# Mutating a minibinder against a CH-like domain

The target is a CH-like domain-containing protein from the obscura group, and the sequence shown may be just one domain of it.

Target sequence: MANYFLYPEEQESLNSWLLEWNIELDHRTRNQFRDALPVARLVDRLHTNLVDLSVYKVSTSVAGMQDNWKMFKIRVLKSLKIDLSDMDVEQLALGTSGAIEQLLFCIKYTQHERL

The binder is a helical miniprotein of 72 residues.

Starting binder sequence: SKEAEKAFKEIESIFENVYNNRKNISLEELEKYLKIADEISEKFEDDSDVYSEARFLYFFIKFYIEKKIESQ

Computed backbone of the complex, before any changes:
Amino acid sequence: MANYFLYPEEQESLNSWLLEWNIELDHRTRNQFRDALPVARLVDRLHTNLVDLSVYKVSTSVAGMQDNWKMFKIRVLKSLKIDLSDMDVEQLALGTSGAIEQLLFCIKYTQHERL
Amino acid sequence: SKEAEKAFKEIESIFENVYNNRKNISLEELEKYLKIADEISEKFEDDSDVYSEARFLYFFIKFYIEKKIESQ
Repeated sequence: MANYFLYPEEQESLNSWLLEWNIELDHRTRNQFRDALPVARLVDRLHTNLVDLSVYKVSTSVAGMQDNWKMFKIRVLKSLKIDLSDMDVEQLALGTSGAIEQLLFCIKYTQHERL
Repeated sequence: SKEAEKAFKEIESIFENVYNNRKNISLEELEKYLKIADEISEKFEDDSDVYSEARFLYFFIKFYIEKKIESQ
């Protein structure tokens, strides 16, 4: 069983960081994060010259969202030393509770690794 | 595989030790765990299941290192 969760302290730290970058992740916006594009936009703001946003196409299907996540993994996340298993790609595209939060938590700390 | 299962068990053990002892764990011990997470990452670079989890552990420990430094 996929077990995605942050402890309260990690979640609070993530929430503060998301607010700092004006990223809304709540019940109204959560469904948007099933696709990689919103996360790719965030990473583009965090890391100069890492992301080519033009390669991502908006998708309304789970399969299309999975394709976007696989592309994002290869083109962007790998260089940040983040990986997504096939299970992670599927769970992100399905909107499984905790999956996006765990990924965003990792992304939060990548600024220290590149800079 | 047996090596992958051992890696997952070690990763899980470190998560639990860091979290359960978060108030008292030393910076030295956190850095020791960080090195272990990094070593698992290098060993399993081609195993996306283990690598992704080891990298999450790495960043999880970095969080507690940061918190420990801030409290000093």

The site spans the target's N-terminal stretch from Phe5 to Ser13, a loop around Lys81 and Asp83, and a helical surface that includes Phe105, Cys106 and Tyr109. The binder meets it with its first and third helices. All structures and effects on binding here are computed, not measured. Each variant is compared with the working design, the best so far, which begins as the starting binder.

1. Will histidine in place of Tyr19 let the binder engage the target more strongly? No, it is predicted to bind about as strongly. Either ring, projecting from the first helix, rests against the target's Tyr7, so histidine seems to do much the same job. Elsewhere, binder Phe56 loses contact with target Phe105. The working design is unchanged.

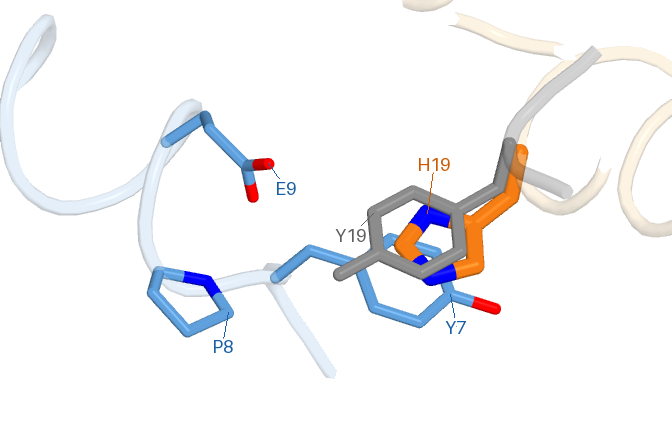
Histidine in place of Tyr19 near target Tyr7, Pro8 and Glu9, with the old side chain gray, the new one orange and target residues blue. These views use one predicted model apiece and draw its polar contacts as dashes; the discussion ignores those that don't recur across predictions.

2. Does arginine in place of Phe15 damage the interface? No, it likely benefits predicted binding. The phenylalanine, in the first helix, has no lasting contact with the target. Arginine lies against target Phe5 and Tyr7, hydrogen-bonds to the Phe5 backbone and forms a salt bridge with Glu10. Some contacts shift along the binder's third helix too, but the gain plausibly comes from a long, positive side chain that suits both aromatic and acidic neighbors. This variant becomes the working design.

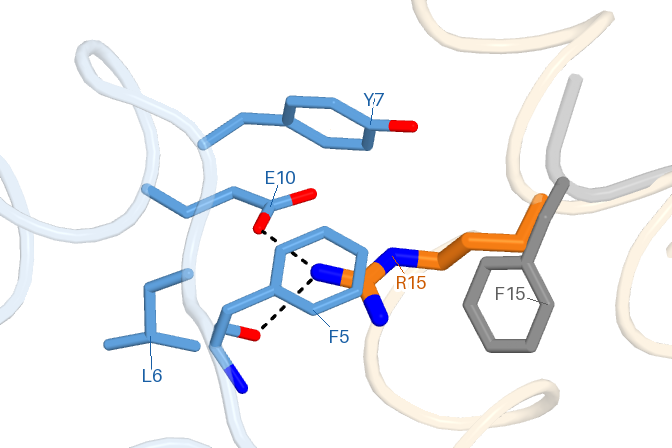
Arginine in place of Phe15, with target Phe5, Leu6, Tyr7 and Glu10.

3. Would the variant with arginine in place of Glu66 be preferred over the working design? No, neither is predicted to bind better. Glutamate, late in the third helix, touches and hydrogen-bonds to target Tyr109 and His112. Arginine keeps only the interactions with His112. Since even a charge reversal makes little difference, this position appears tolerant. The mutation is not kept.

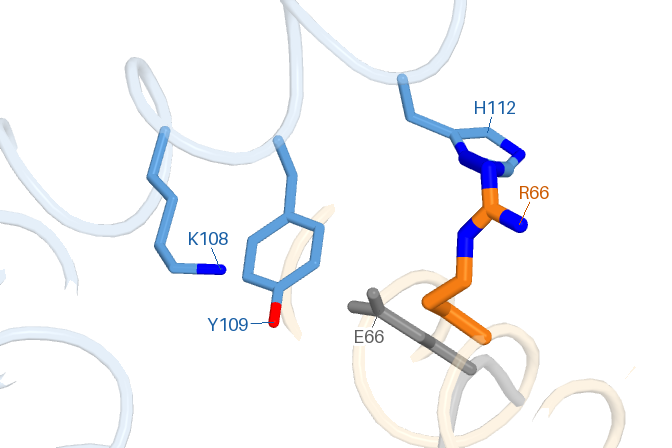
Arginine in place of Glu66, with target Lys108, Tyr109 and His112.

4. Will lysine in place of Arg22 strengthen the binder's hold? No, the modelled hold is about the same. Arginine reaches from the first helix to form a salt bridge with target Glu9. Lysine still touches Glu9 but lacks the bridge, which suggests that the pairing contributes little. Arg22 stays.

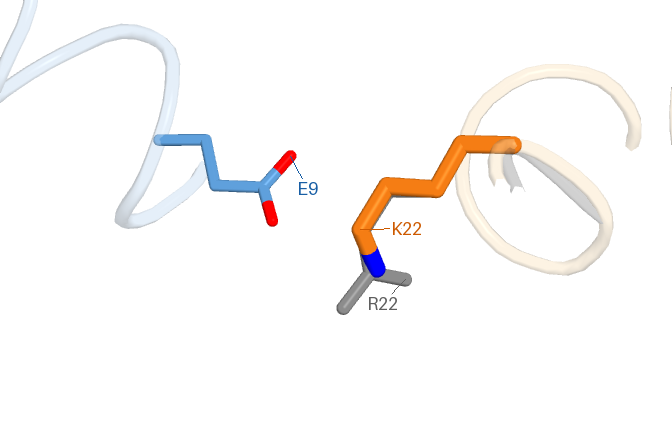
Lysine in place of Arg22, with target Glu9.

5. Does arginine in place of Tyr58 harm the interface? No, predicted binding likely holds. The tyrosine, in the third helix, only grazes target Glu113, and arginine finds no stable partner despite its complementary charge. Nearby, binder Asp49 and Ser52 gain hydrogen bonds while Ser48 loses one, with no clear net effect. The working design keeps Tyr58.

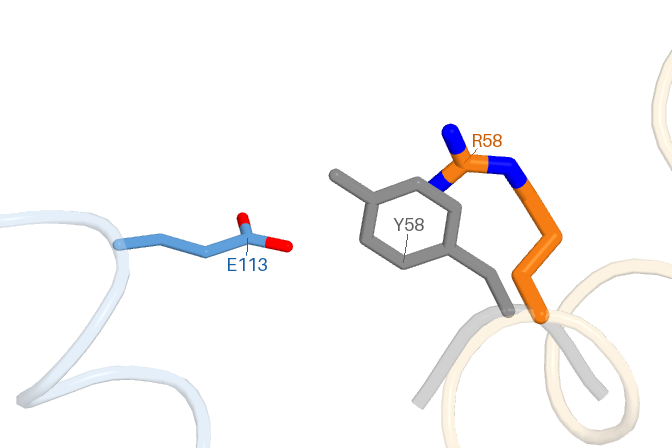
Arginine in place of Tyr58, with target Glu113.

6. Would the variant with aspartate in place of Phe63 be favored? No, the working design is predicted to bind better. This third-helix ring nestles among target Glu9, Glu10, Ser13, Phe105 and Tyr109. Aspartate still touches the aromatic residues and hydrogen-bonds to Ser13 and Tyr109, but it puts a negative charge beside Glu10, and binder Arg15 loses its salt bridge to that residue. Repulsion and reduced packing probably outweigh the new bonds. Phe63 is retained.

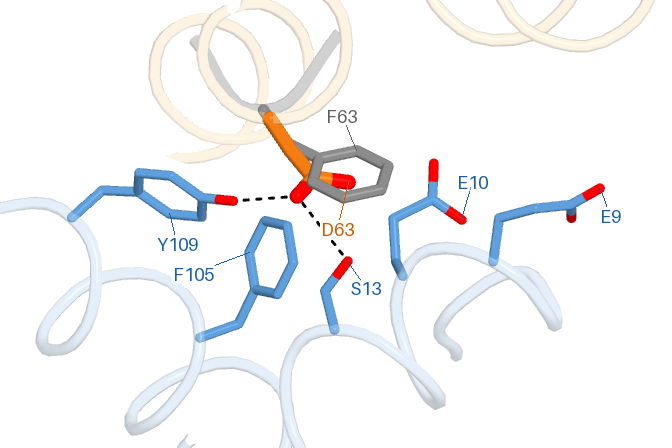
Aspartate in place of Phe63, with target Glu9, Glu10, Ser13, Phe105 and Tyr109.

7. Will tyrosine in place of Arg55 make the binder engage more strongly? No, far less strongly, by the prediction. Arginine, in the third helix, lies along target Lys81 and hydrogen-bonds to its backbone. Tyrosine preserves the contact but not the bond, and binder Phe59 also loses touch with target Thr110. A rigid ring seems a poor substitute for a flexible donor that can reach the loop's backbone. Arg55 stays.

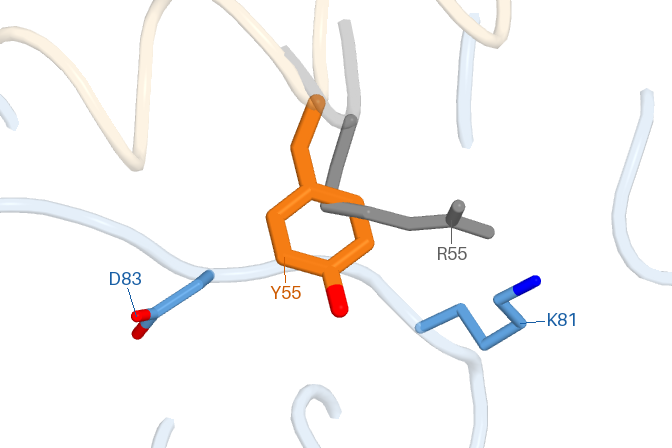
Tyrosine in place of Arg55, with target Lys81 and Asp83.

8. Is the interface damaged by tryptophan in place of Phe59? Yes, computed binding likely suffers. From the middle of the third helix, phenylalanine fits against target Ile82, Cys106, Tyr109 and Thr110. Tryptophan adds a hydrogen bond to the Lys81 backbone and a contact with Glu113, but gives up Ile82. The larger ring may be unable to settle as well into this hydrophobic spot. The mutation is dropped.

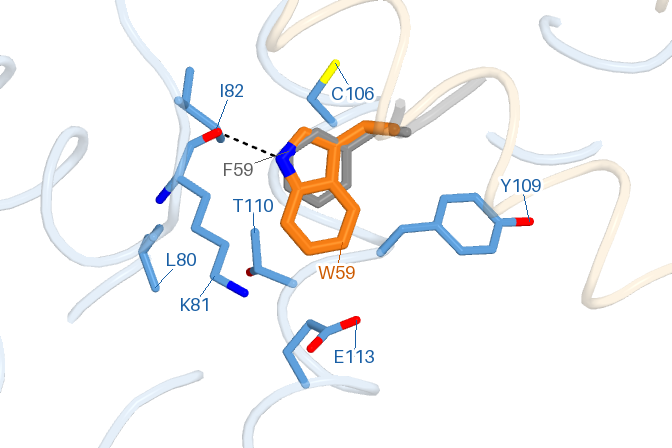
Tryptophan in place of Phe59, with target residues including Lys81, Ile82, Cys106, Tyr109 and Thr110.

9. Would the variant with isoleucine in place of Phe63 be the preferred one? No, the working design is expected to bind far better. Isoleucine keeps contact with target Phe105 and Tyr109 but no longer reaches Glu9, Glu10 or Ser13. Hydrophobicity alone appears insufficient: the short, branched side chain neither spans the site like a ring nor offers hydrogen bonds in compensation, as aspartate does. Phe63 remains.

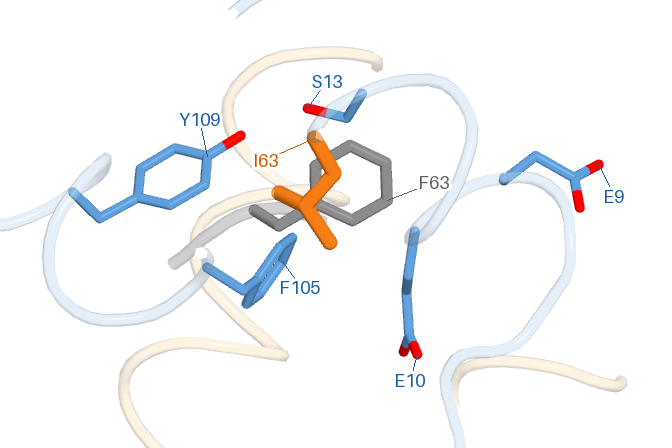
Isoleucine in place of Phe63, with target Glu9, Glu10, Ser13, Phe105 and Tyr109.

10. Will histidine in place of Tyr19 improve engagement now that the binder carries Arg15? Yes, it is predicted to bind more strongly. Here tyrosine touches target Tyr7 and Pro8, whereas histidine touches only Tyr7. Farther off, binder Lys62 gains contact with target Tyr109, and binder Glu66 forms a salt bridge with target Lys108. The local contacts do not explain the gain, though the smaller ring may sit better beside Arg15, which also leans on Tyr7. This variant, with both Arg15 and His19, becomes the working design.

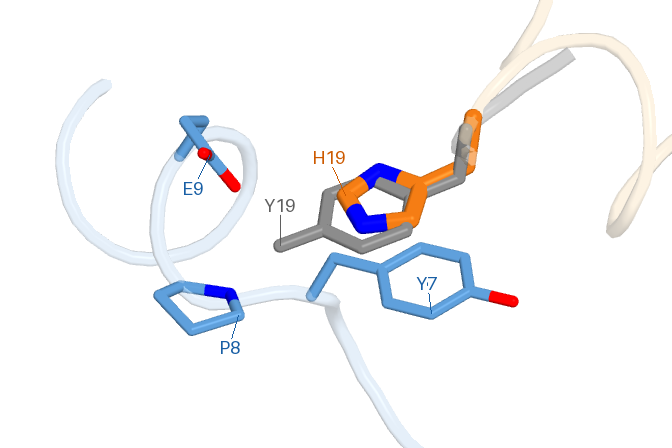
Histidine in place of Tyr19, with target Tyr7, Pro8 and Glu9.

11. Does histidine in place of Phe63 weaken the interface? No, modelled binding likely holds. Histidine lies against target Glu9, Phe105 and Tyr109 and hydrogen-bonds to Glu9 and Tyr109. That may offset the lost contacts with Glu10 and Ser13, and binder Glu66's lost bonds to target Lys108 and Tyr109. Taken with aspartate and isoleucine, the result suggests that this position needs a flat aromatic ring, which can be polar. The working design keeps Phe63.

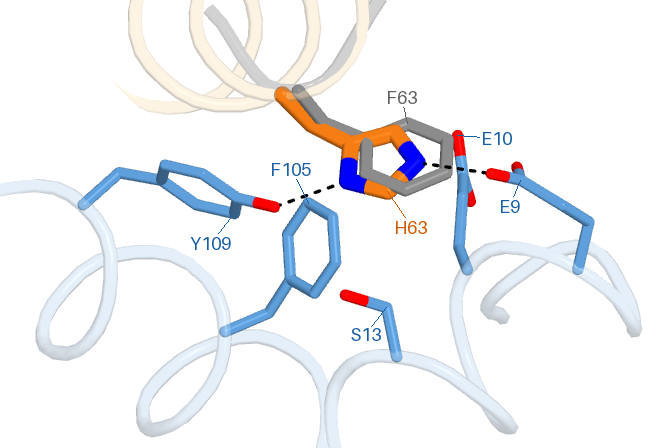
Histidine in place of Phe63, with target Glu9, Glu10, Ser13, Phe105 and Tyr109.

12. With His19 present, would the variant with tyrosine in place of Arg55 be preferred? No, the working design is predicted to bind far better. Tyrosine again touches target Lys81 without bonding to its backbone, and binder Ser52 loses its packing against target Asp83 and Leu84. The same large penalty in both backgrounds supports the idea that arginine anchors the binder to this loop. Arg55 is retained.

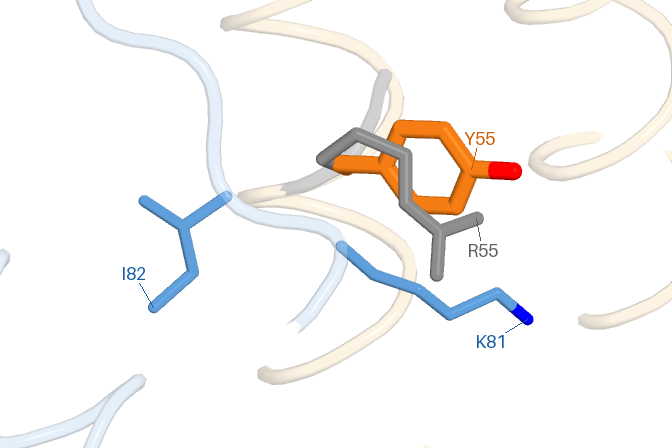
Tyrosine in place of Arg55, with target Lys81 and Ile82.

13. Will phenylalanine in place of Tyr64 tighten the interaction? No, the computed interaction is weaker. This third-helix tyrosine lies against target Glu10 and hydrogen-bonds to it. Without the hydroxyl, the ring only brushes Glu10, and the binder's Phe56 and Phe60 rearrange their contacts. The hydroxyl probably matters because it gives the carboxylate a polar partner. Tyr64 stays.

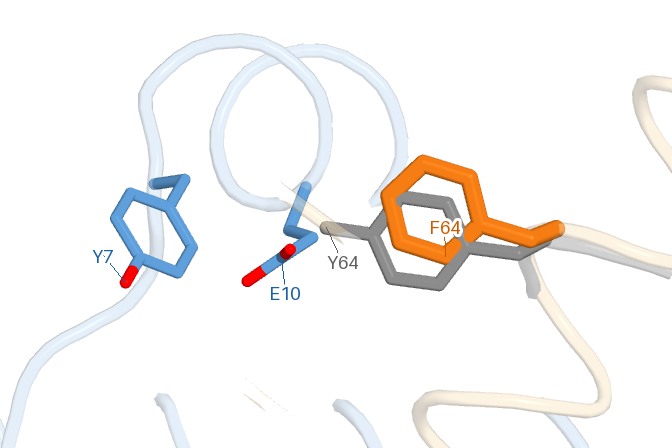
Phenylalanine in place of Tyr64, with target Tyr7 and Glu10.

14. Does glutamine in place of Arg22 hurt the interface? No, predicted binding likely holds. Glutamine trades the salt bridge with target Glu9 for a hydrogen bond and packing. Binder His19 also bonds to Glu9, while binder Glu66 loses its bonds to target Lys108 and Tyr109. As with lysine, the bridge from position 22 looks dispensable. The mutation is not adopted.

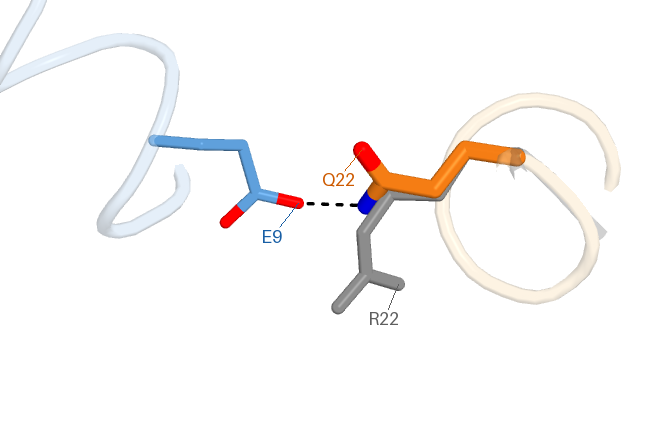
Glutamine in place of Arg22, with target Glu9.

15. Would the variant with leucine in place of Glu16 be chosen over the working design? No, neither is expected to bind better. Both side chains only skim target Tyr7 from the first helix, so the added hydrophobic surface probably has little to bury itself against. Glu16 remains.

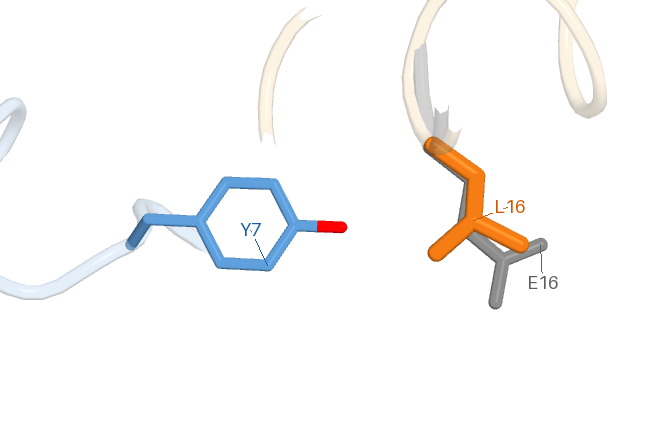
Leucine in place of Glu16, with target Tyr7.

16. Will tyrosine in place of Glu16 let the binder grip more strongly? No, about as strongly, by the prediction. Like glutamate and leucine, the ring makes only glancing contact with target Tyr7. Position 16 seems too peripheral for these changes in chemistry to count. The working design is unchanged.

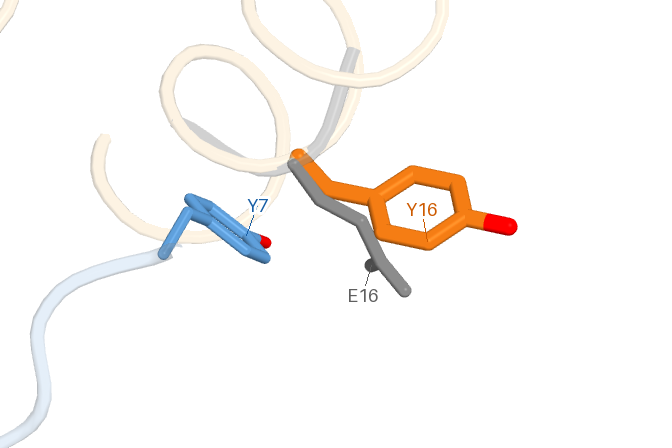
Tyrosine in place of Glu16, with target Tyr7.

The best design overall carries arginine in place of Phe15 and histidine in place of Tyr19. It is predicted to bind far better than the starting binder, and its interface is modelled with confidence.

Final binder sequence: SKEAEKAFKEIESIRENVHNNRKNISLEELEKYLKIADEISEKFEDDSDVYSEARFLYFFIKFYIEKKIESQ

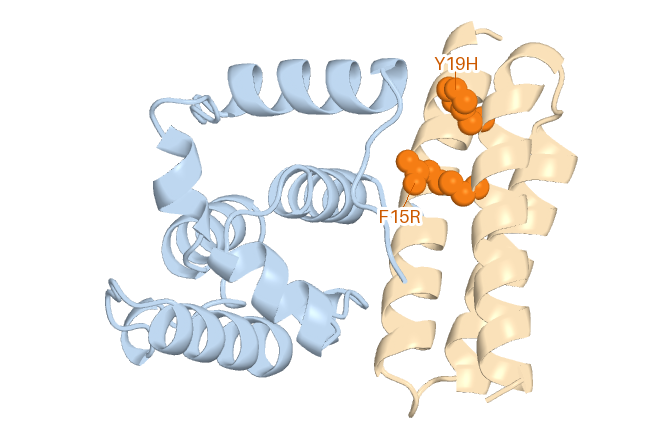
The whole final complex, with the target pale blue, the binder pale orange and the side chains that differ from the start as orange spheres.

The predictions favor a binder whose third helix presents aromatic rings of the right size. Phenylalanine suits position 59, against target Ile82, Cys106 and Tyr109, and position 63 takes phenylalanine or histidine against target Phe105 and Tyr109. Binder Phe56 and Phe60 add to this packing, though neither is tested by mutation. Around the rings, the predictions favor well-placed hydrogen-bond donors: Arg55 for the target's Lys81 backbone, Tyr64 for its Glu10, and Arg15 for both Glu10 and the Phe5 backbone. Histidine at 19, against target Tyr7, is favored once Arg15 is present.

Binder positions 16, 22, 58 and 66 tolerate the substitutions tried but gain nothing from them. The changes to avoid, by these predictions, are tyrosine at 55, the bulkier tryptophan at 59, aspartate or isoleucine at 63, and removal of the hydroxyl at 64.